Client: The target is a bacterial DUF1844 domain-containing protein, possibly just one domain of it: MEEKLEDKELFKIMFMQLIYTLQNAAVMQLGKVMNPMTNKIEKNLEQAKGTIEMLRMLKAKTAGNLEKQEQEMLDQVVLMLQLNYADEVARDKKNAELKPEVKKEEEKK

The starting binder is a nanobody, numbered sequentially along its chain: DVQLQESGGGSVQAGGSLTLSCTASGLDVGFLNIGWYRQAPGKERELIATITGRGMAGYKDSVQGRFIITRDNTGDNTKSTVTLQMNRLKPEDTAVYYCNTFDLRTFRQTWGQGTRVTVSS

Folding the sequences together gives this model.
């Protein structure tokens, strides 16, 4: 094996930092934390789905090339985010069923 | 600040069933994700099942269809009891099982002490 030991450990750290960054973005997009730049909850489930799909893509493209720790981190991040995405979609659907008349004024410009 | 109490481990023959229980106590524990990890000898601790405060359950592929996680929260959200029903157990399920709470807002986690499960051939 010609790979330097230092690069192997550095890339593991960088990979896990990338996954963490995407997890933080998804958590914000799920509305779980406030955006610190605006001091607002900025829930956007379409963006959250996109971020989670990027993590799923990383899982697929790295299959067979991750150390156990990297694989377990990615697996649990994907599972946790997919579950909380589904949970937020279900909550929004229930809320829309409870407030059907709120949308009448939004039909006008 | 979250306190966890686990129970239900033990030994069982392959094909059998066990039920694990985890009671989480503390402020707003009803809103936390609560789940189960396991660690087999010589392996990394792995997340196998988790459940949201509203009861949405998710599973790792290796246990999907065999394990069922459920949750009961008190009305004031200060106590949650999470149950893992483990069916059609295999020797590969032998591990120490840990209850875990996960706060997605802060990434803080609390771990139980672990419950040993042994599945014999």
């Amino acid at each position: 094996m010609e790979e330097k030991l230092e690069d192997k450990e550095l890339f593991k750290i960088m990979f896990m930092q990338l996954i963490y960054t995407l997890q933080n973005a998804a958590v914000m997009q799920l509305g779980k934390v406030m955006n610190p730049m605006t001091n607002k909850i900025e829930k956007n489930l379409e963006q959250a789905k996109g971020t989670i799909e990027m993590l799923r893509m990383l899982k697929a493209k790295t299959a067979g090339n991750l150390e156990k720790q990297e694989q377990e981190m990615l697996d649990q991040v994907v599972l946790m985010l997919q579950l909380n995405y589904a949970d937020e979609v279900a909550r929004d659907k229930k809320n829309a069923e409870l407030k059907p008349e709120v949308k009448k004024e939004e039909e006008k410009k | 600040d979250v306190q966890l109490q686990e129970s239900g481990g033990g030994s069982v023959q392959a094909g059998g069933s066990l039920t694990l229980s985890c009671t989480a106590s503390g402020l707003d524990v009803g809103f936390l994700n609560i789940g189960w990890y396991r660690q087999a000898p010589g392996k990394e601790r792995e997340l196998i099942a988790t459940i949201t405060g509203r009861g949405m359950a998710g599973y790792k592929d290796s246990v999907q269809g065999r394990f069922i996680i459920t949750r009961d929260n008190t009305g004031d959200n200060t106590k949650s009891t999470v149950t893992l029903q483990m069916n059609r157990l295999k020797p590969e399920d032998t591990a120490v099982y840990y209850c875990n709470t996960f706060d997605l807002r802060t990434f803080r986690q609390t771990w139980g002490q672990g419950t040993r499960v042994t599945v014999s051939s």

Where does it sit?

Consultant: On a mostly helical surface, including target residues Tyr20 to Val27, the loop at Lys32, and a stretch from Lys68 to Arg91. All three CDR loops and part of the framework make contact. Every structure, gain, loss and tie here is an estimate from computation, not a measurement. Each trial is compared with the parent, the best design so far.

Client: The first trial changes Arg54 to Gln in CDR2. The arginine forms salt bridges with target Asp87 and Glu88, but lies against the like-charged Arg91 and near Lys32.

Consultant: It ranks worse. Gln54 touches only target Asp87, and binder Asn33 loses target Met80. The salt bridges probably outweigh the repulsion.

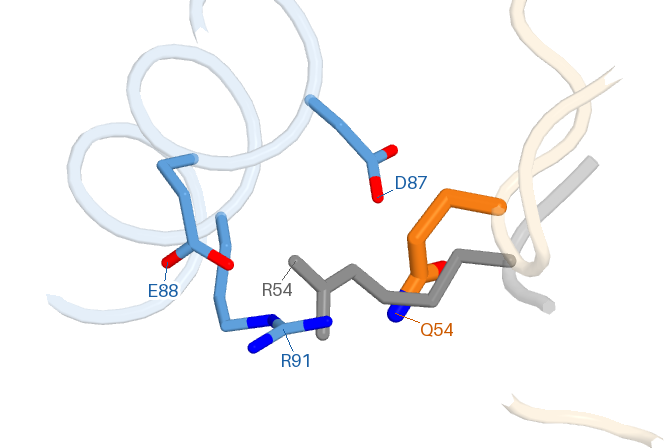
Arg54 to Gln near target Asp87, Glu88 and Arg91, with the old side chain gray, the new one orange and target residues blue. The close-ups each come from a single predicted structure, whose polar contacts are dashed; some don't hold up in repeat predictions, and the text doesn't count them.

Client: What about changing that same salt-bridging Arg54 to Asn?

Consultant: It ranks far worse, with no reliable placement on the target. Asparagine also gives up the charge, and its shorter reach may cost more.

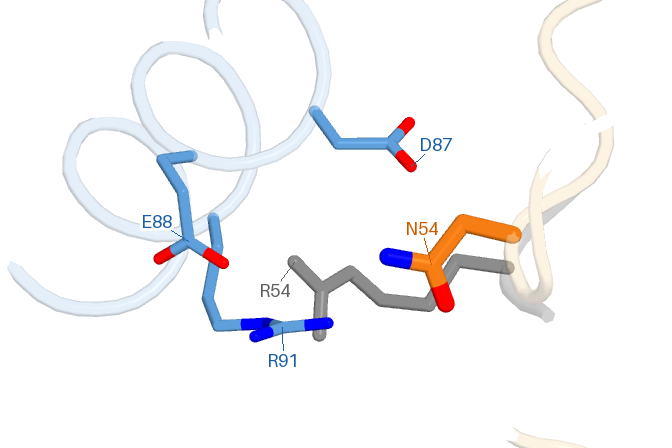
Arg54 to Asn beside target Asp87, Glu88 and Arg91.

Client: Next come Asn33 to Gln in CDR1, with Thr52 to Ser, Arg54 to Gln and Met56 to Arg in CDR2. Asn33 touches target Met80, while Thr52 and Met56 rest on target Leu83 and Asp87, Met56 also on Ala86.

Consultant: Predicted affinity increases, and this becomes the parent. Gln33 keeps target Met80 and adds a hydrogen bond to Asn84. Around target Asp87, Ser52 makes a hydrogen bond, Gln54 packs, and Arg56 forms a salt bridge while keeping methionine's contacts. Arg56 may replace the charge lost at 54, but no single substitution can take the credit.

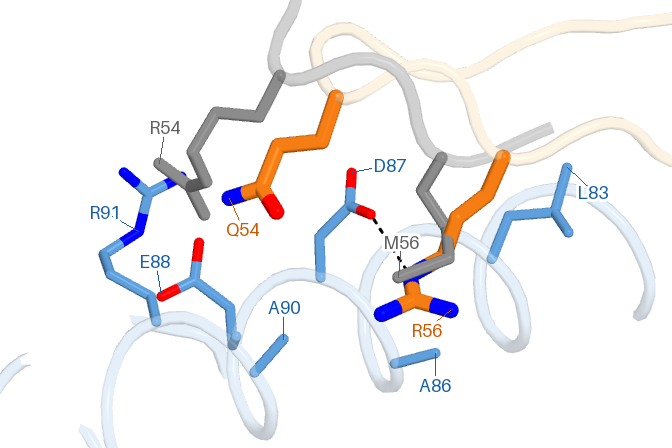
Met56 to Arg and Arg54 to Gln near target Leu83, Ala86, Asp87, Glu88, Ala90 and Arg91.

Client: And Gly58 to Asn in CDR2? The glycine just grazes target Leu79 and Leu83.

Consultant: That is expected to hurt badly, and no convincing complex emerges. There may be little room for a side chain facing those leucines.

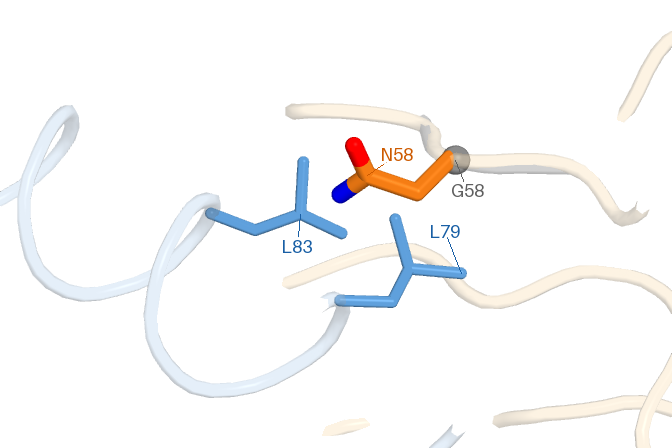
Gly58 to Asn, overlaid on the parent's pose, by target Leu79 and Leu83.

Client: Now Arg56 to Lys, plus Leu104 to Gly, Arg105 to Lys and Phe107 to Arg in CDR3. Arg56 pairs with target Asp87, Leu104 touches target Asn84, Arg105 brushes target Lys32 and Val33, and Phe107 covers target Asn24 and Val27.

Consultant: The combination ranks far worse, and its position on the target is uncertain. Removing two hydrophobic side chains could be responsible, but the substitutions cannot be judged separately.

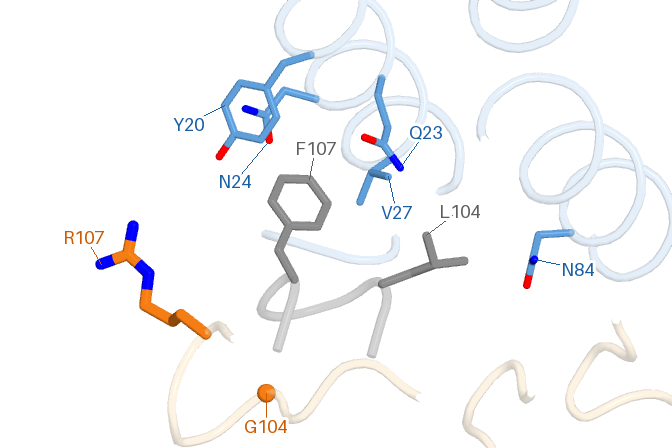
Phe107 to Arg and Leu104 to Gly, overlaid on the parent's pose, near target Tyr20, Gln23, Asn24, Val27 and Asn84.

Client: What does Gly30 to Ser do? This CDR1 residue has no consistent target contact.

Consultant: It is predicted to bind better and is carried forward. Ser30 makes no consistent contact either, so the contacts do not explain the gain. Serine is less flexible than glycine and might steady the loop.

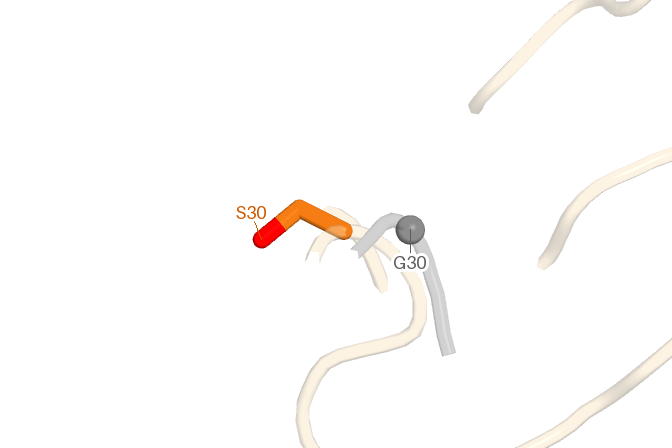
Gly30 to Ser, with the old binder overlaid on the new pose and no target residue close enough to draw.

Client: How about Phe107 to Gln, where the ring lies on target Asn24 and Val27?

Consultant: This ranks better, giving a new parent. Gln107 only skims target Tyr20, Gln23, Asn24, Val27 and Val33, while binder Leu104 gains contact with target Asn84. Perhaps a flexible amide suits this partly polar patch and lets CDR3 settle.

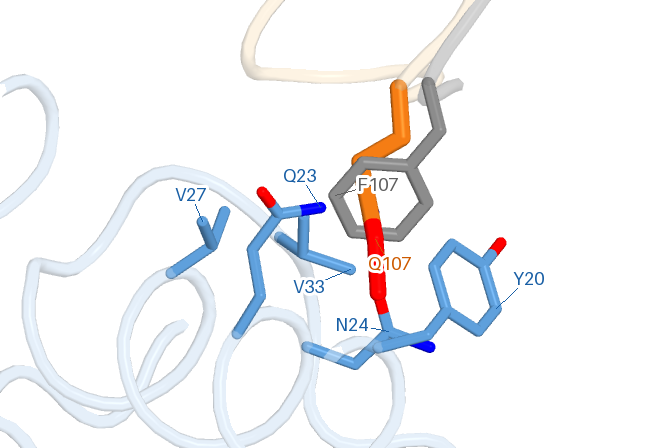
Phe107 to Gln among target Tyr20, Gln23, Asn24, Val27 and Val33.

Client: Then Leu104 to Phe? The leucine now contacts target Lys32, Met80 and Asn84.

Consultant: Predicted affinity decreases. The ring keeps target Met80 and Asn84, trading Lys32 for Gln23 and Val27. Binder Arg105 and Gln107 gain contacts, but binder Phe102 loses target Met80 and binder Phe31 loses target Lys32. The extra bulk seems to displace its neighbors.

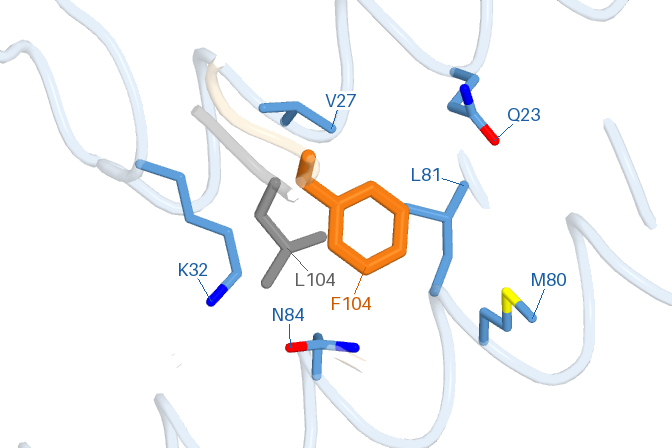
Leu104 to Phe among target Gln23, Val27, Lys32, Met80, Leu81 and Asn84.

Client: Take Arg56 to Leu. The arginine lies along target Leu83 and Ala86 and forms a salt bridge with Asp87.

Consultant: The variant is predicted to bind worse. Leucine still touches target Ala86 and Asp87, but loses Leu83 and the salt bridge. Arginine probably serves twice here, packing with its long stem and pairing with its charged tip.

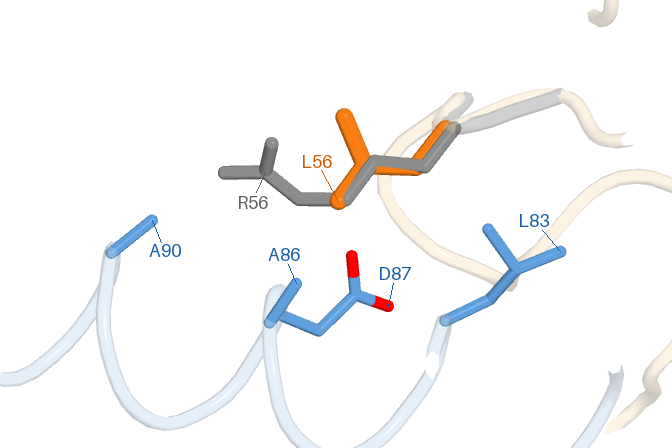
Arg56 to Leu beside target Leu83, Ala86, Asp87 and Ala90.

Client: And Gln33 to Ile? The glutamine rests on target Met80 and hydrogen-bonds to Asn84.

Consultant: It ranks far worse. Ile33 touches target Asn84 but cannot hydrogen-bond through its side chain, and both it and binder Leu104 lose target Met80. Binder Arg56 also loses its packing against target Asp87. A branched, nonpolar residue appears to fit poorly here.

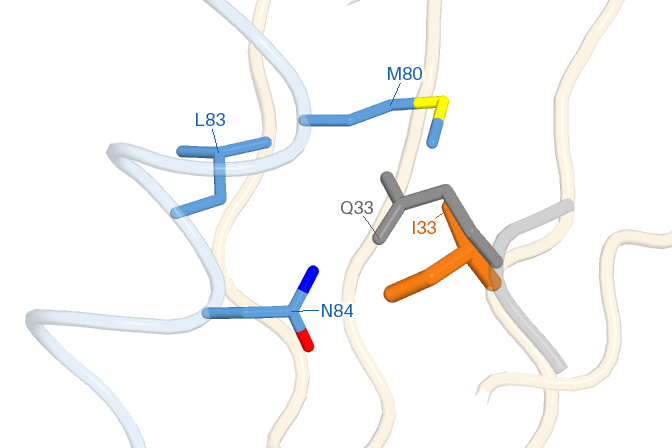
Gln33 to Ile near target Met80, Leu83 and Asn84.

Client: What happens with Ser52 to Phe, given the serine's hydrogen bond to target Asp87?

Consultant: Predicted affinity decreases sharply. The nanobody adopts a different pose, in which Phe52 has no lasting target contact. The ring probably cannot fit where the small hydroxyl meets the aspartate.

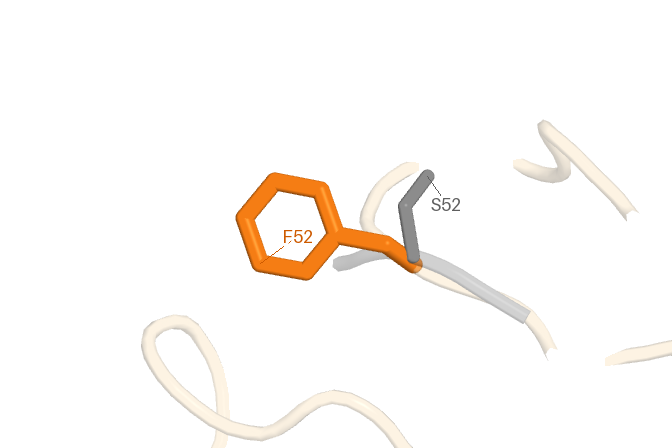
Ser52 to Phe, with the old binder overlaid on the new pose and no target residue close enough to draw.

Client: Next is Gln54 to Lys. The glutamine touches target Asp87 and hydrogen-bonds to it through the backbone.

Consultant: It ranks about the same, so the parent stays. Lys54 still touches target Asp87, without the backbone bond or a new salt bridge, and binder Leu104 loses target Asn84. With Arg56 already paired to that aspartate, another positive charge may add little.

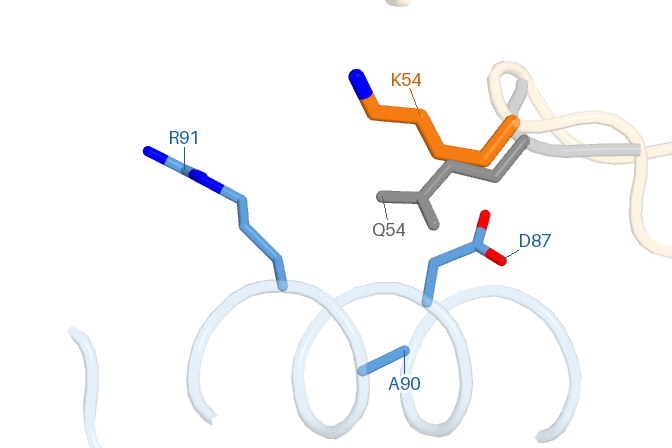
Gln54 to Lys near target Asp87, Ala90 and Arg91.

Client: In CDR3, Phe102 sits against target Met80. What about Phe102 to Trp?

Consultant: That is expected to hurt. Trp102 keeps target Met80 and reaches Gln23, but binder Arg56 loses its packing against target Asp87. The larger ring may shift the fit further along the helix.

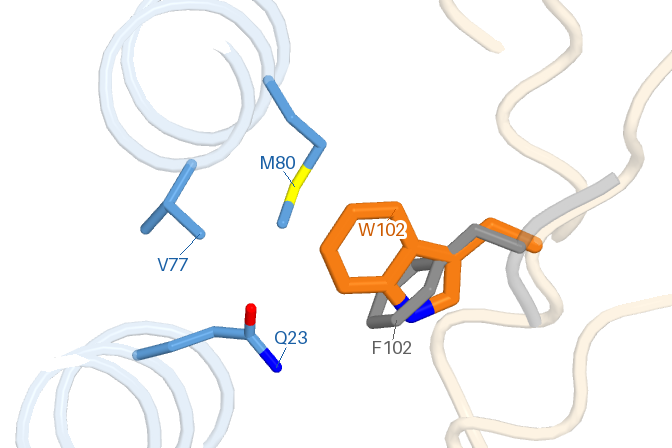
Phe102 to Trp by target Gln23, Val77 and Met80.

Client: And Phe102 to Ala, at that same contact with target Met80?

Consultant: It ranks worse. Ala102 makes no sustained contact, and binder Leu104 loses target Asn84. A methyl group is probably too short to cover the methionine.

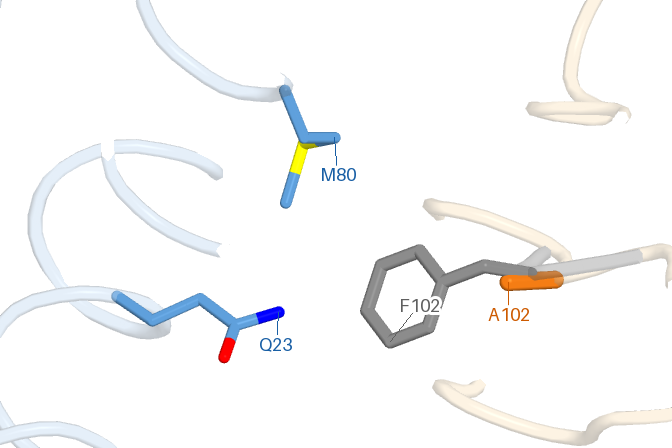
Phe102 to Ala near target Gln23 and Met80.

Client: What of Gln33 to Trp, replacing the amide that meets target Met80 and Asn84?

Consultant: It is predicted to bind far worse. Trp33 keeps both contacts, including a hydrogen bond to target Asn84, and adds Val27 and Leu81. However, binder Leu104 loses target Met80 and Asn84, which suggests crowding. The hydrogen bond alone is evidently not enough.

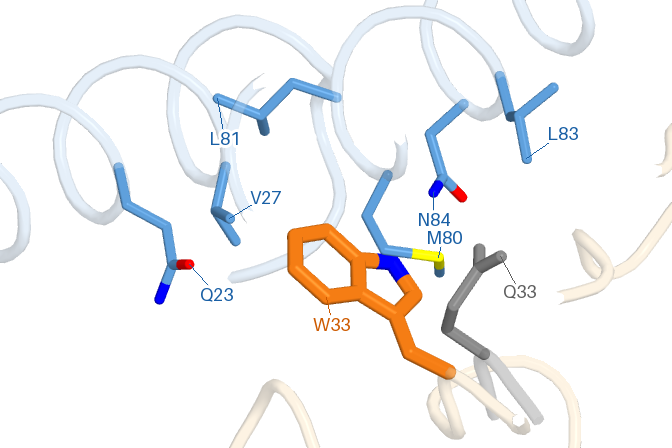
Gln33 to Trp among target Gln23, Val27, Met80, Leu81, Leu83 and Asn84.

Client: How does Phe102 to Thr fare opposite target Met80?

Consultant: Predicted affinity decreases. Thr102 has no stable contact and binder Leu104 loses target Asn84, although binder Gln107 gains a hydrogen bond to target Gln23. Like alanine, threonine seems to lack the reach.

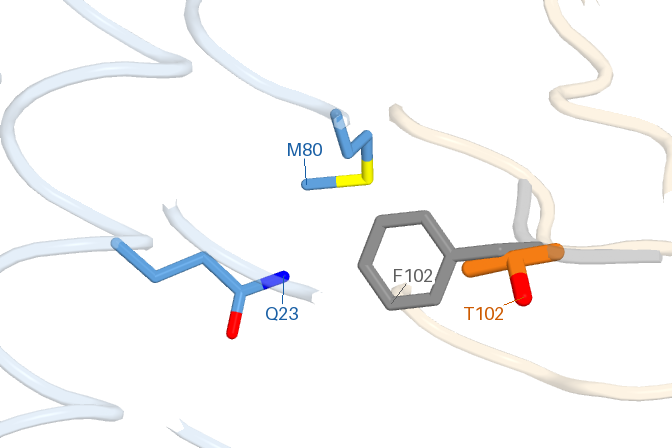
Phe102 to Thr near target Gln23 and Met80.

Client: And Gly58 to Phe, where the glycine lightly meets target Leu79 and Leu83?

Consultant: It ranks far worse. Phe58 does contact target Leu79, and binder Glu44 and Gln107 gain polar interactions. But binder Leu47 loses target Gln76, and binder Gln54 loses its backbone bond to target Asp87. Since asparagine also fares badly, limited space is a likelier cause than polarity.

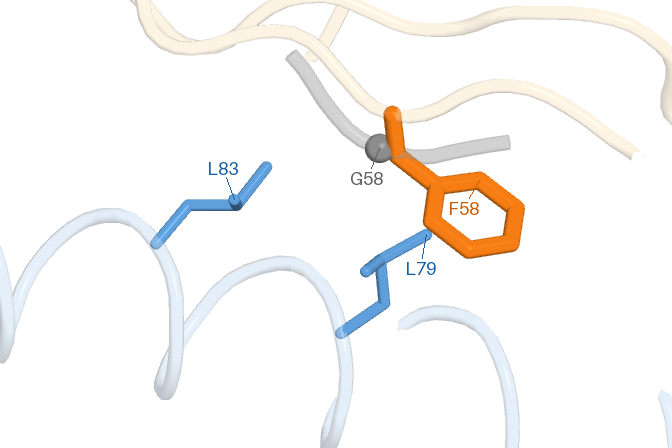
Gly58 to Phe beside target Leu79 and Leu83.

Client: Which design is best overall?

Consultant: The one carrying Gly30 to Ser, Asn33 to Gln, Thr52 to Ser, Arg54 to Gln, Met56 to Arg and Phe107 to Gln. It ranks far better than the start, and its interface is predicted with confidence: DVQLQESGGGSVQAGGSLTLSCTASGLDVSFLQIGWYRQAPGKERELIATISGQGRAGYKDSVQGRFIITRDNTGDNTKSTVTLQMNRLKPEDTAVYYCNTFDLRTQRQTWGQGTRVTVSS

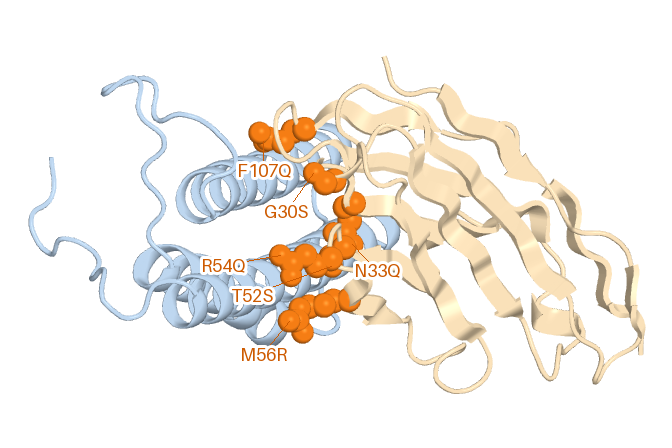
The final complex, with the target pale blue, the binder pale orange and side chains that differ from the start as orange spheres.

Client: So what does this target want from a binder?

Consultant: The predictions favor a close fit along the helix bearing target Met80, Asn84 and Asp87. Around Met80 and Asn84, they favor a slender hydrogen-bonding side chain at binder position 33, as in Gln, and moderate hydrophobic bulk from Phe102 and Leu104. Around Asp87, they favor small, polar Ser52 and long, positive Arg56, with either Gln or Lys at 54.

At the edges, binder Ser30 is preferred to glycine and Gln107 to phenylalanine. Framework Tyr37 and Lys60 hold target Gln76 and Glu72, though no trial tests them.

The predictions argue against adding a side chain at binder position 58, enlarging 33, 52, 102 or 104 with bulky rings, shrinking 102, or making 33 or 56 purely hydrophobic. Extra contacts from one residue often come at its neighbors' expense.